Designing a minibinder against a SigE family sigma factor

How can a small helical protein grip a surface where positively charged arginines sit among hydrophobic side chains and a short loop? Burying a charge strips away its water, and that cost has to be repaid. This is the problem posed by a site on a SigE family RNA polymerase sigma factor from Actinomycetes. All structures and binding outcomes here are computed predictions, not laboratory measurements.

Target sequence: MTEDDEAAFDEFLAARSTALLRTAILVCGASPHDAEDLVQNALEKIYRHWSRIRHDNPESYARKVVVNAAISVSRRRRVIQEITFARPPETPIDSPDVELRDTLLAELRRLPARMRAVLVLRYWEDLSENETAALMGCSAGTVKSQAARGLARIRARMGTLEGAWG

Starting binder, 90 residues: SVKEELEKLLEKAEKLSDMTPDEKMDVVEEYSDLSFKVYKNIKNVSKDLLDSVFKVEDKLYEKKGNPEVYDKLQEVIEKALDKMLEELNK

The predicted pose of the binder on its target:
Amino acid sequence: MTEDDEAAFDEFLAARSTALLRTAILVCGASPHDAEDLVQNALEKIYRHWSRIRHDNPESYARKVVVNAAISVSRRRRVIQEITFARPPETPIDSPDVELRDTLLAELRRLPARMRAVLVLRYWEDLSENETAALMGCSAGTVKSQAARGLARIRARMGTLEGAWG
Amino acid sequence: SVKEELEKLLEKAEKLSDMTPDEKMDVVEEYSDLSFKVYKNIKNVSKDLLDSVFKVEDKLYEKKGNPEVYDKLQEVIEKALDKMLEELNK
């Protein structure tokens, strides 16, 4: 790796690490500790291949690596927690206007991991259906149906709670 | 044993990108059958057996190659999770 490659990686890291961590936290649905570990491992993988990927949309590649790792962690943890009858830890809310957001984020964490990833990419990362499909390695129709199913599950749960608001 | 079958399936999954769509679907169906056996018996499953299921799942998602294969794999995994939850609630 050249000195120019090293400098470009440092700039990439400085520009993108916070957004990658946010994505990992939202998709993983676990403690910030688990999200930090998976992002660190992803960045090490990106660094090892940096001279190749730096010229071929490294942000997209990095997001794909992080999302796939977060899904794997979330899927494995969910199975183990169901066996032990434990619930996943609640992710802290960064915003002061919290009651509706707490409910939304809690329902997001209850979705299947890949369905949650689709919603995060579509509505937090603002990726199009086509961009989300390319990242996930699925059809745009799958993205559309997974997003619709995820929102329907959240809306059904939120609809049950709306009576408590009234 | 189911673990030995999963280990053989992992070797097939390493080569998934070299397969035709029909061959990929056969691999996903084999995963479906094996994961179902594991989750049907979830209360007695060892950590090592669960790790074998997860390794195959991760590899299939890594190597899938086709949107149709992704869609089928997603369906299989959701059904397996439903089966697990059903067994845990008995």
């Amino acid at each position: 790796m050249t000195e120019d490659d090293e400098a470009a990686f440092d700039e990439f890291l400085a520009a993108r690490s916070t957004a990658l961590l946010r994505t990992a936290i939202l998709v993983c649905g676990a403690s910030p500790h688990d999200a930090e570990d998976l992002v660190q491992n992803a960045l090490e993988k990106i660094y090892r291949h940096w001279s190749r990927i730096r010229h071929d949309n490294p942000e997209s590649y990095a997001r794909k690596v992080v999302v796939n790792a977060a899904i794997s962690v979330s899927r494995r943890r969910r199975v183990i927690q169901e066996i032990t009858f434990a619930r996943p830890p609640e992710t802290p809310i960064d915003s002061p206007d919290v009651e509706l957001r707490d409910t939304l984020l809690a329902e997001l964490r209850r979705l299947p991991a890949r369905m949650r990833a689709v919603l995060v990419l579509r509505y937090w990362e603002d990726l199009s259906e086509n961009e989300t499909a390319a990242l996930m390695g699925c059809s745009a129709g799958t993205v559309k149906s997974q997003a619709a199913r995820g929102l329907a599950r959240i809306r059904a749960r939120m609809g049950t709670l709306e009576g408590a608001w009234g | 044993s189911v673990k030995e079958e999963l280990e053989k399936l992992l070797e097939k999954a390493e080569k998934l990108s070299d397969m035709t769509p029909d061959e990929k679907m056969d691999v996903v169906e084999e995963y479906s059958d094996l994961s179902f056996k594991v989750y049907k018996n979830i209360k007695n499953v060892s950590k090592d057996l669960l790790d074998s299921v997860f390794k195959v799942e991760d590899k299939l998602y890594e190597k899938k190659g086709n949107p149709e294969v992704y869609d089928k794999l997603q369906e299989v995994i959701e059904k397996a999770l439903d089966k697990m939850l059903e067994e845990l609630n008995k």

Problem. The first candidate mutates the starting binder with Y61V, K64L and E78K. On binder helix 3, Tyr61 hydrogen-bonds to target Arg114, and Lys64 to the backbone of target Met136. On helix 4, Glu78 forms a salt bridge with target Arg149. Do these mutations reduce predicted binding?

Solution. Yes, they reduce it, and the binder cannot be placed reliably. Losing several polar contacts while adding positive charge near arginines may be responsible.

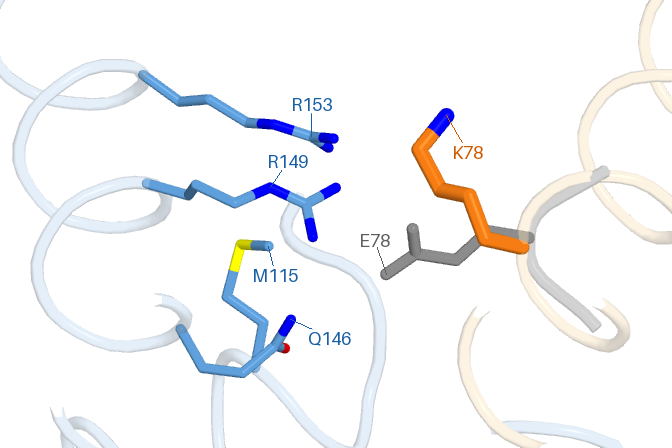
E78K is overlaid on the earlier pose near target Gln146, Arg149 and Arg153, with the old side chain gray, the new one orange and target residues blue. Here and below, any dashes link polar atoms that lie close in one sampled model; a bond that most other predictions lack is treated as absent in the text.

Problem. Binder Ile42, in a loop, rests against target Ile83, while Glu57 on helix 3 forms salt bridges with target Arg75 and Arg114. What's the binding verdict on I42W with E57R?

Solution. Unfavorable: weaker predicted binding, with no dependable arrangement of the complex. Reversing a charge between two arginines probably turns attraction into repulsion, though the bulky tryptophan may contribute.

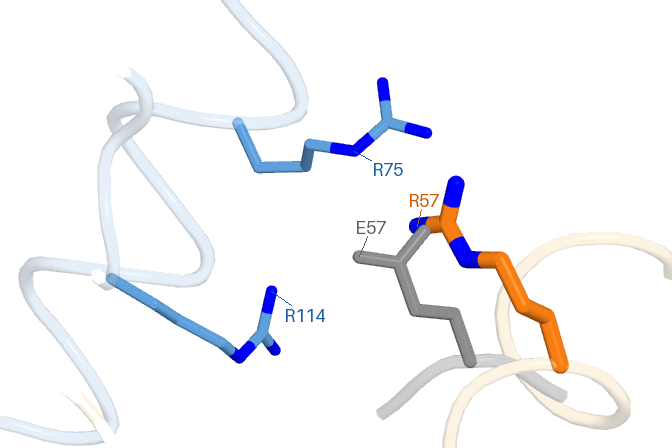
E57R is overlaid on the earlier pose beside target Arg75 and Arg114.

Problem. Binder Phe54 on helix 3 lies against target Arg76 and Val79, one turn from the binder's salt-bridging Glu57. Say whether F54V with E57P hurts or helps binding.

Solution. It hurts, in the prediction, and the docking becomes uncertain. Valine likely covers less surface, while proline removes the charge and may distort the helix.

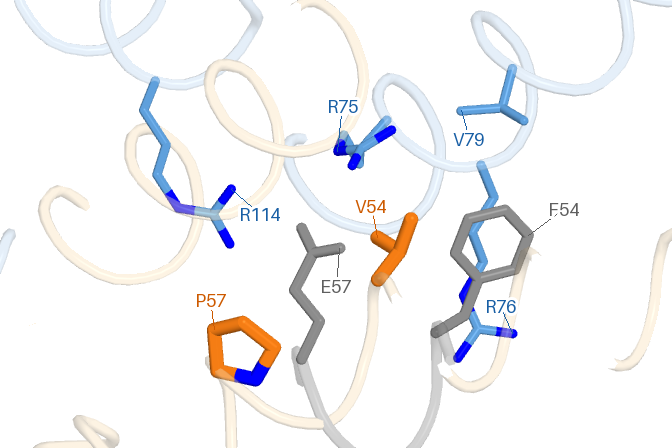
F54V and E57P are overlaid on the earlier pose near target Arg75, Arg76, Val79 and Arg114.

Problem. On binder helix 4, Ile77 leans on target Arg75, and Leu81 has no lasting target contact. Does I77T with L81Q push affinity up or down?

Solution. Up, as modelled, making this the best design so far. Binder Gln81 hydrogen-bonds to target Arg75, which Thr77 only grazes, and Glu78 loses its bridge to target Arg149. Polar neighbors may suit Arg75 better than hydrocarbon does.

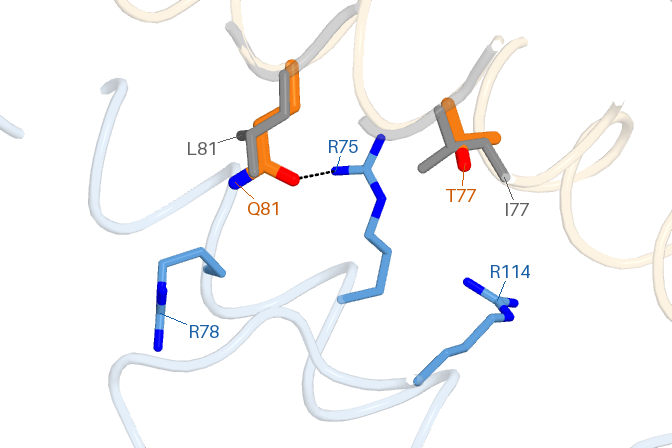
L81Q and I77T are shown with target Arg75, Arg78 and Arg114.

Problem. With Thr77 and Gln81 carried forward, this candidate adds E57I, Y70F and D71N. Binder Glu57 bridges two target arginines. On helix 4, Tyr70 covers target Gly137 and Cys138, and Asp71 hydrogen-bonds to target Thr142. Do the mutations reduce binding?

Solution. Yes, predicted binding falls sharply, and no trustworthy complex emerges. Removing two negative charges opposite a positive surface is a plausible cause.

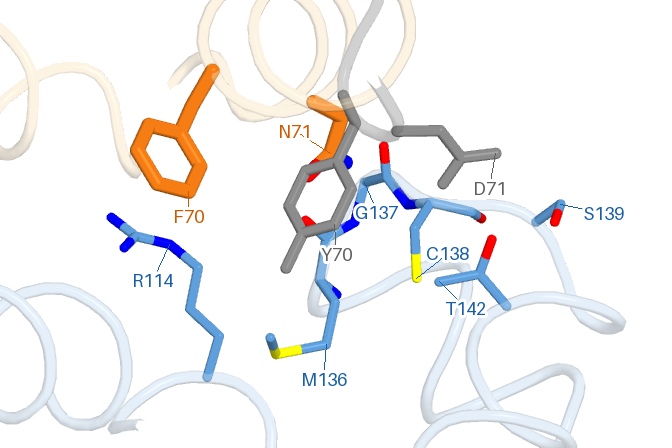
Y70F and D71N are overlaid on the earlier pose near target Gly137, Cys138 and Thr142.

Problem. Binder Phe54 contacts target Arg76 and Val79, loop residue Asn66 brushes target Gly137, and Gln81 hydrogen-bonds to target Arg75. What's the verdict on F54D, N66K and Q81D?

Solution. Unfavorable: much weaker predicted binding, with the placement unresolved. Negative charge apparently does not help everywhere. Aspartate is a poor partner for valine and may be too short to replace glutamine.

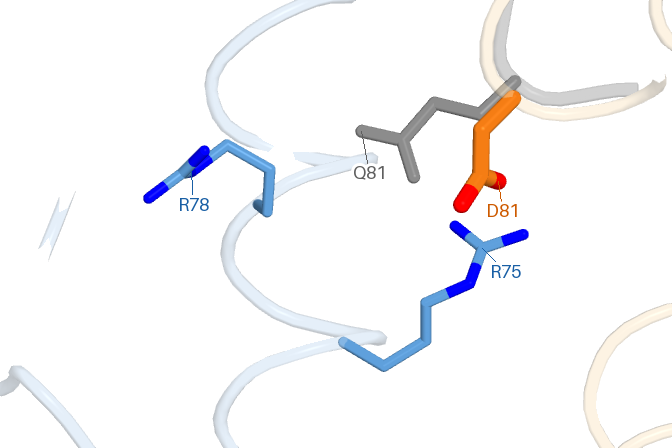
Q81D is overlaid on the earlier pose beside target Arg75 and Arg78.

Problem. Along binder helix 4, Glu78 now only skims target Arg149, Met84 meets target Val79 and Glu82, and Leu88 also meets that glutamate. Say whether E78S, M84F and L88I hurt or help.

Solution. They hurt predicted binding badly, leaving no reliable contacts to inspect. A rigid ring and a beta-branched side chain may fit less well than methionine and leucine.

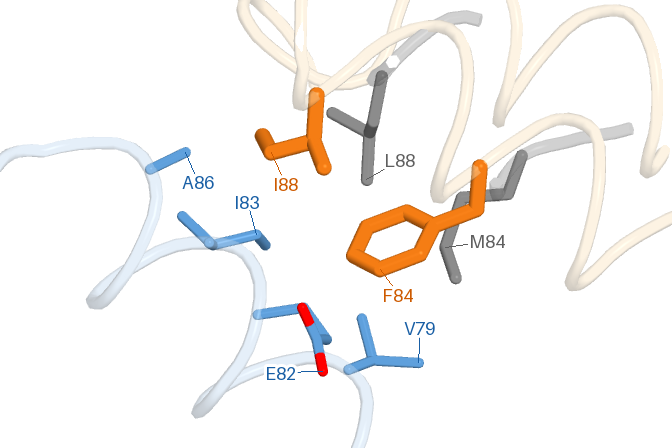
M84F and L88I are shown with target Val79, Glu82, Ile83 and Ala86.

Problem. Binder Leu6 on helix 1 has no regular target partner. Tyr39 on helix 2 grazes target Arg75 and Val79, and Glu78 grazes target Arg149. Which way do L6I, Y39V and E78T push affinity?

Solution. Far down, by prediction, and the binding geometry is uncertain. The slight contacts at stake do not explain this. Three beta-branched residues might destabilize the helices.

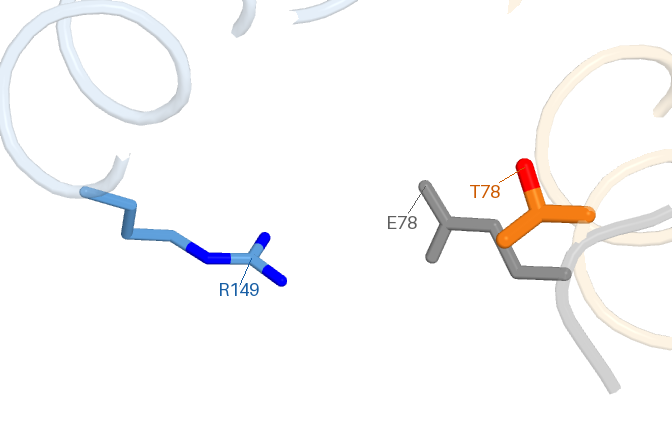
E78T is shown with target Arg149.

Problem. Binder Glu4 on helix 1 makes no sustained target contact, while Gln74 on helix 4 hydrogen-bonds to target Gln146. Does E4K with Q74Y reduce binding?

Solution. No, it increases predicted binding, and both mutations join the best design so far. Binder Tyr74 lies against target Arg114 and Gln146, while Lys4 stays unengaged. The ring's broad surface is the likelier cause, although neither mutation is tested alone.

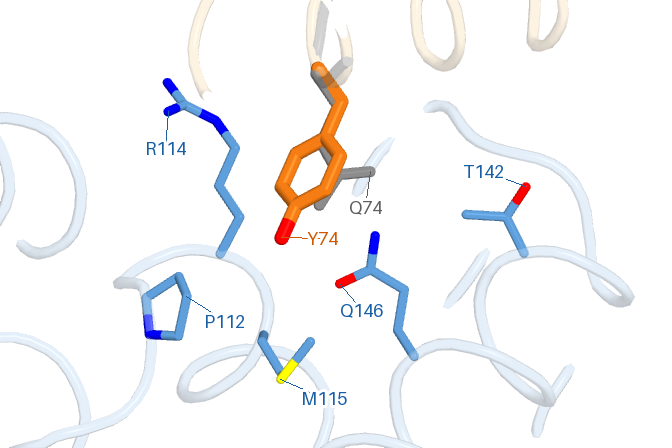
Q74Y is shown with target Pro112, Arg114 and Gln146.

Problem. Binder Tyr70 now spans target Arg114, Gly137, Cys138 and Thr142. Binder Tyr39 and Thr77 lightly touch target Arg75, with Tyr39 also brushing target Val79. What's the verdict on Y39M, Y70L and T77V?

Solution. Unfavorable: far weaker computed binding, without a convincing complex. Leucine probably cannot cover the target loop as the tyrosine does, though the other mutations may share the blame.

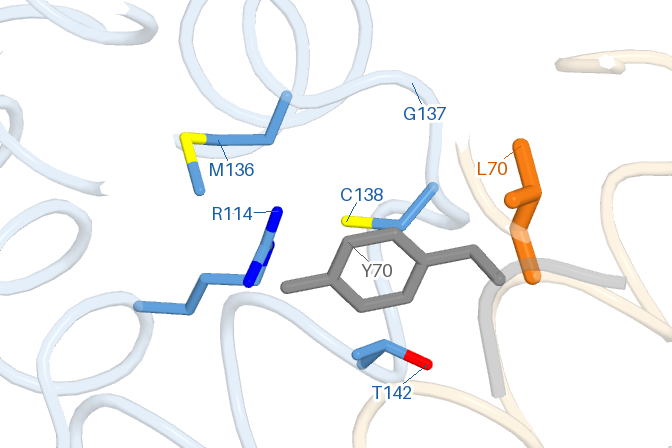
Y70L is shown with target Arg114, Gly137, Cys138 and Thr142.

Problem. Binder Glu57 pairs with target Arg75 and Arg114, and Leu88 nestles against target Glu82, Ile83 and Ala86. Say whether E57R with L88F hurts or helps.

Solution. It hurts greatly in the prediction, and the binder finds no settled position. Both candidates with E57R do worse, which points toward charge repulsion and leaves the effect of phenylalanine unclear.

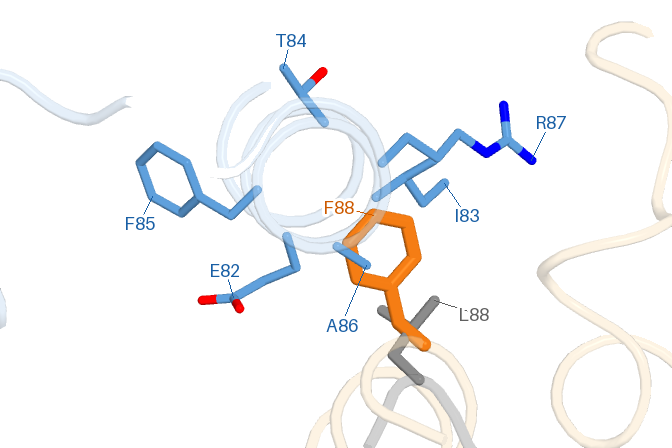
L88F is overlaid on the earlier pose near target Glu82, Ile83 and Ala86.

Problem. Binder Tyr39 grazes target Arg75 and Val79, while Ala80 and Asn89 on helix 4 have no consistent target contact. In your opinion, do Y39A, A80I and N89K push affinity up or down?

Solution. Far up, as predicted, and all three enter the best design so far. Their own contacts do not explain it: Ala39 and Ile80 do not engage the target, and Lys89 sits near the like charge of target Arg78. Elsewhere, target Arg75 gains packing from binder Phe54, a hydrogen bond from the Thr77 backbone and a salt bridge from Glu78, while binder Met84 leaves target Glu82. The helices may be settling differently around that arginine.

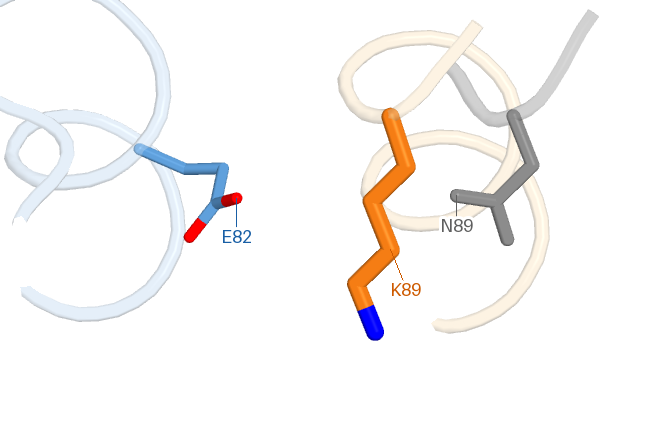
N89K is shown with target Glu82.

Problem. Binder Glu57 still bridges target Arg75 and Arg114, and Tyr61 rests on the latter. Does E57V with Y61H reduce binding?

Solution. Yes, modelled binding drops steeply. Binder Val57 keeps contact with target Arg75 but forms no salt bridges, and His61 leaves target Arg114 to brush Arg75. Binder Asp71 gains hydrogen bonding to target Ser139, but Leu50, Lys64 and Pro67 lose packing, and binder Lys64 nears the target's own Lys64. Nonpolar contact seems a poor substitute for the charge pairing and tyrosine ring together.

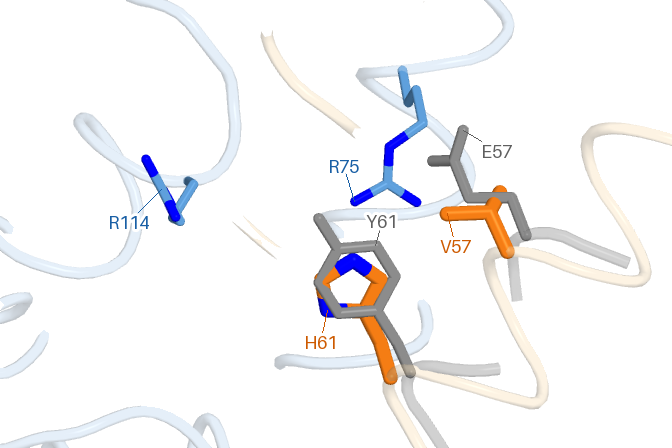
E57V and Y61H are shown with target Arg75 and Arg114.

Problem. Binder Tyr61 contacts target Arg114, while the binder's Thr77 backbone and Glu78 side chain hold target Arg75. What's the verdict on Y61N, T77Y and E78Q?

Solution. Unfavorable: much weaker predicted binding and a doubtful placement. Both arginines probably lose support, and a large ring at binder position 77 may add crowding.

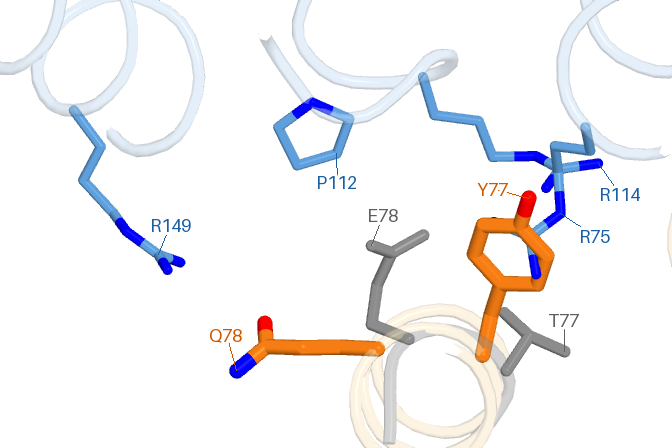
E78Q and T77Y are overlaid on the earlier pose near target Arg75, Arg114 and Arg149.

Problem. Binder Tyr61 and Tyr74 both lie against target Arg114, and Tyr74 also reaches target Gln146. Say whether Y61H with Y74Q hurts or helps.

Solution. It hurts predicted binding severely, and the complex is poorly defined. Earlier designs dock with Gln74, so the damage may come from His61 or from losing both tyrosines at once.

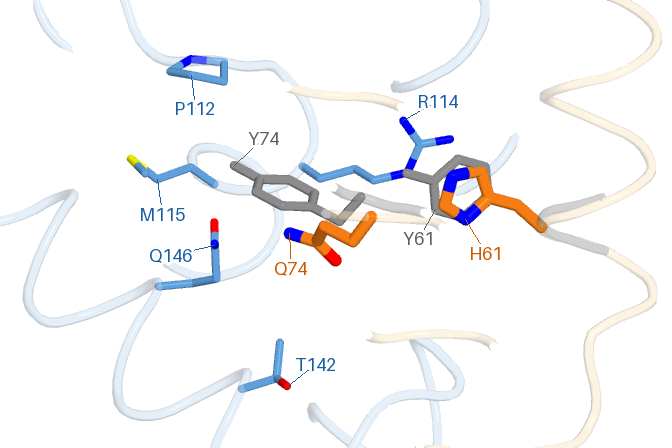
Y74Q and Y61H are shown with target Pro112, Arg114 and Gln146.

Problem. Binder Ala39 has no stable target contact, Lys64 rests on target Gly137, and the Thr77 backbone hydrogen-bonds to target Arg75. Do A39R, K64H and T77S push affinity up or down?

Solution. Far down, as computed, with no secure docking. Serine could keep a backbone bond, so suspicion falls on the added positive charge or altered packing, but the causes cannot be separated.

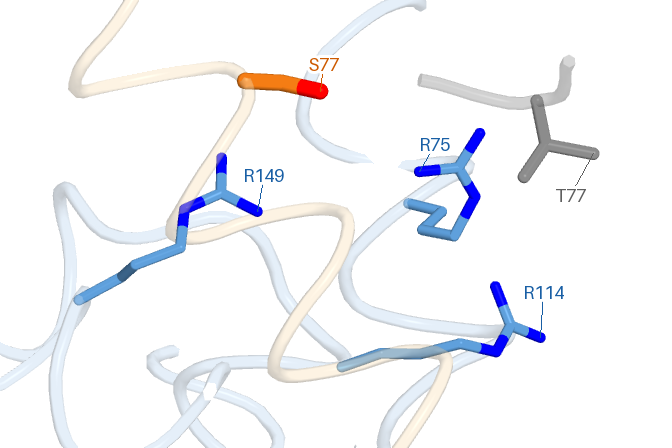
T77S is overlaid on the earlier pose near target Arg75, Arg114 and Arg149.

The best design overall carries E4K, Y39A, Q74Y, I77T, A80I, L81Q and N89K. It is predicted to bind far better than the start, and its interface is modelled with confidence.

Final sequence: SVKKELEKLLEKAEKLSDMTPDEKMDVVEEYSDLSFKVAKNIKNVSKDLLDSVFKVEDKLYEKKGNPEVYDKLYEVTEKIQDKMLEELKK

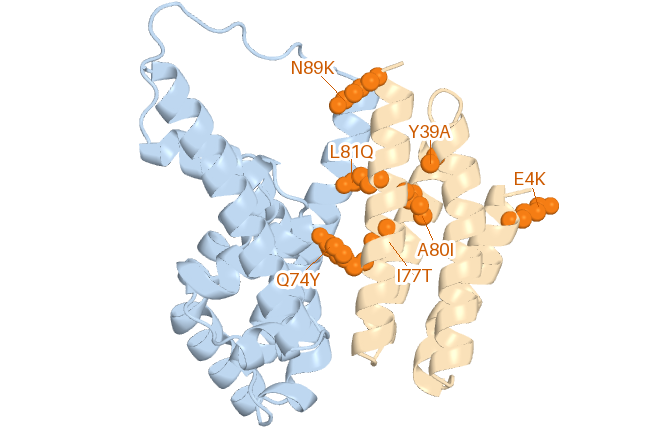
The final complex shows the target in pale blue and the binder in pale orange, with side chains that differ from the start as orange spheres.

The predictions favor a binder whose helices 3 and 4 surround target Arg75 and Arg114. Glutamate at binder position 57 pairs with both. Binder Glu78, Gln81 and the backbone of a small Thr77 give Arg75 polar partners, while tyrosines at 61, 70 and 74 give Arg114 broad surfaces to lie against. Binder Asp58 adds polar contacts with target Ser72 and Arg76, and Asp71 with target Thr142. Hydrophobic side chains at binder positions 50, 54, 84, 85 and 88 cover the target helix around Val79, Glu82 and Ile83. Alanine at 39 and isoleucine at 80 accompany the largest predicted gain, perhaps acting indirectly.

Because every candidate combines mutations, these preferences remain inferences. The predictions argue against removing or reversing the charge at binder position 57, shrinking the interface tyrosines, putting charge into the hydrophobic patch, and introducing proline or ill-fitting bulk into the contacting helices.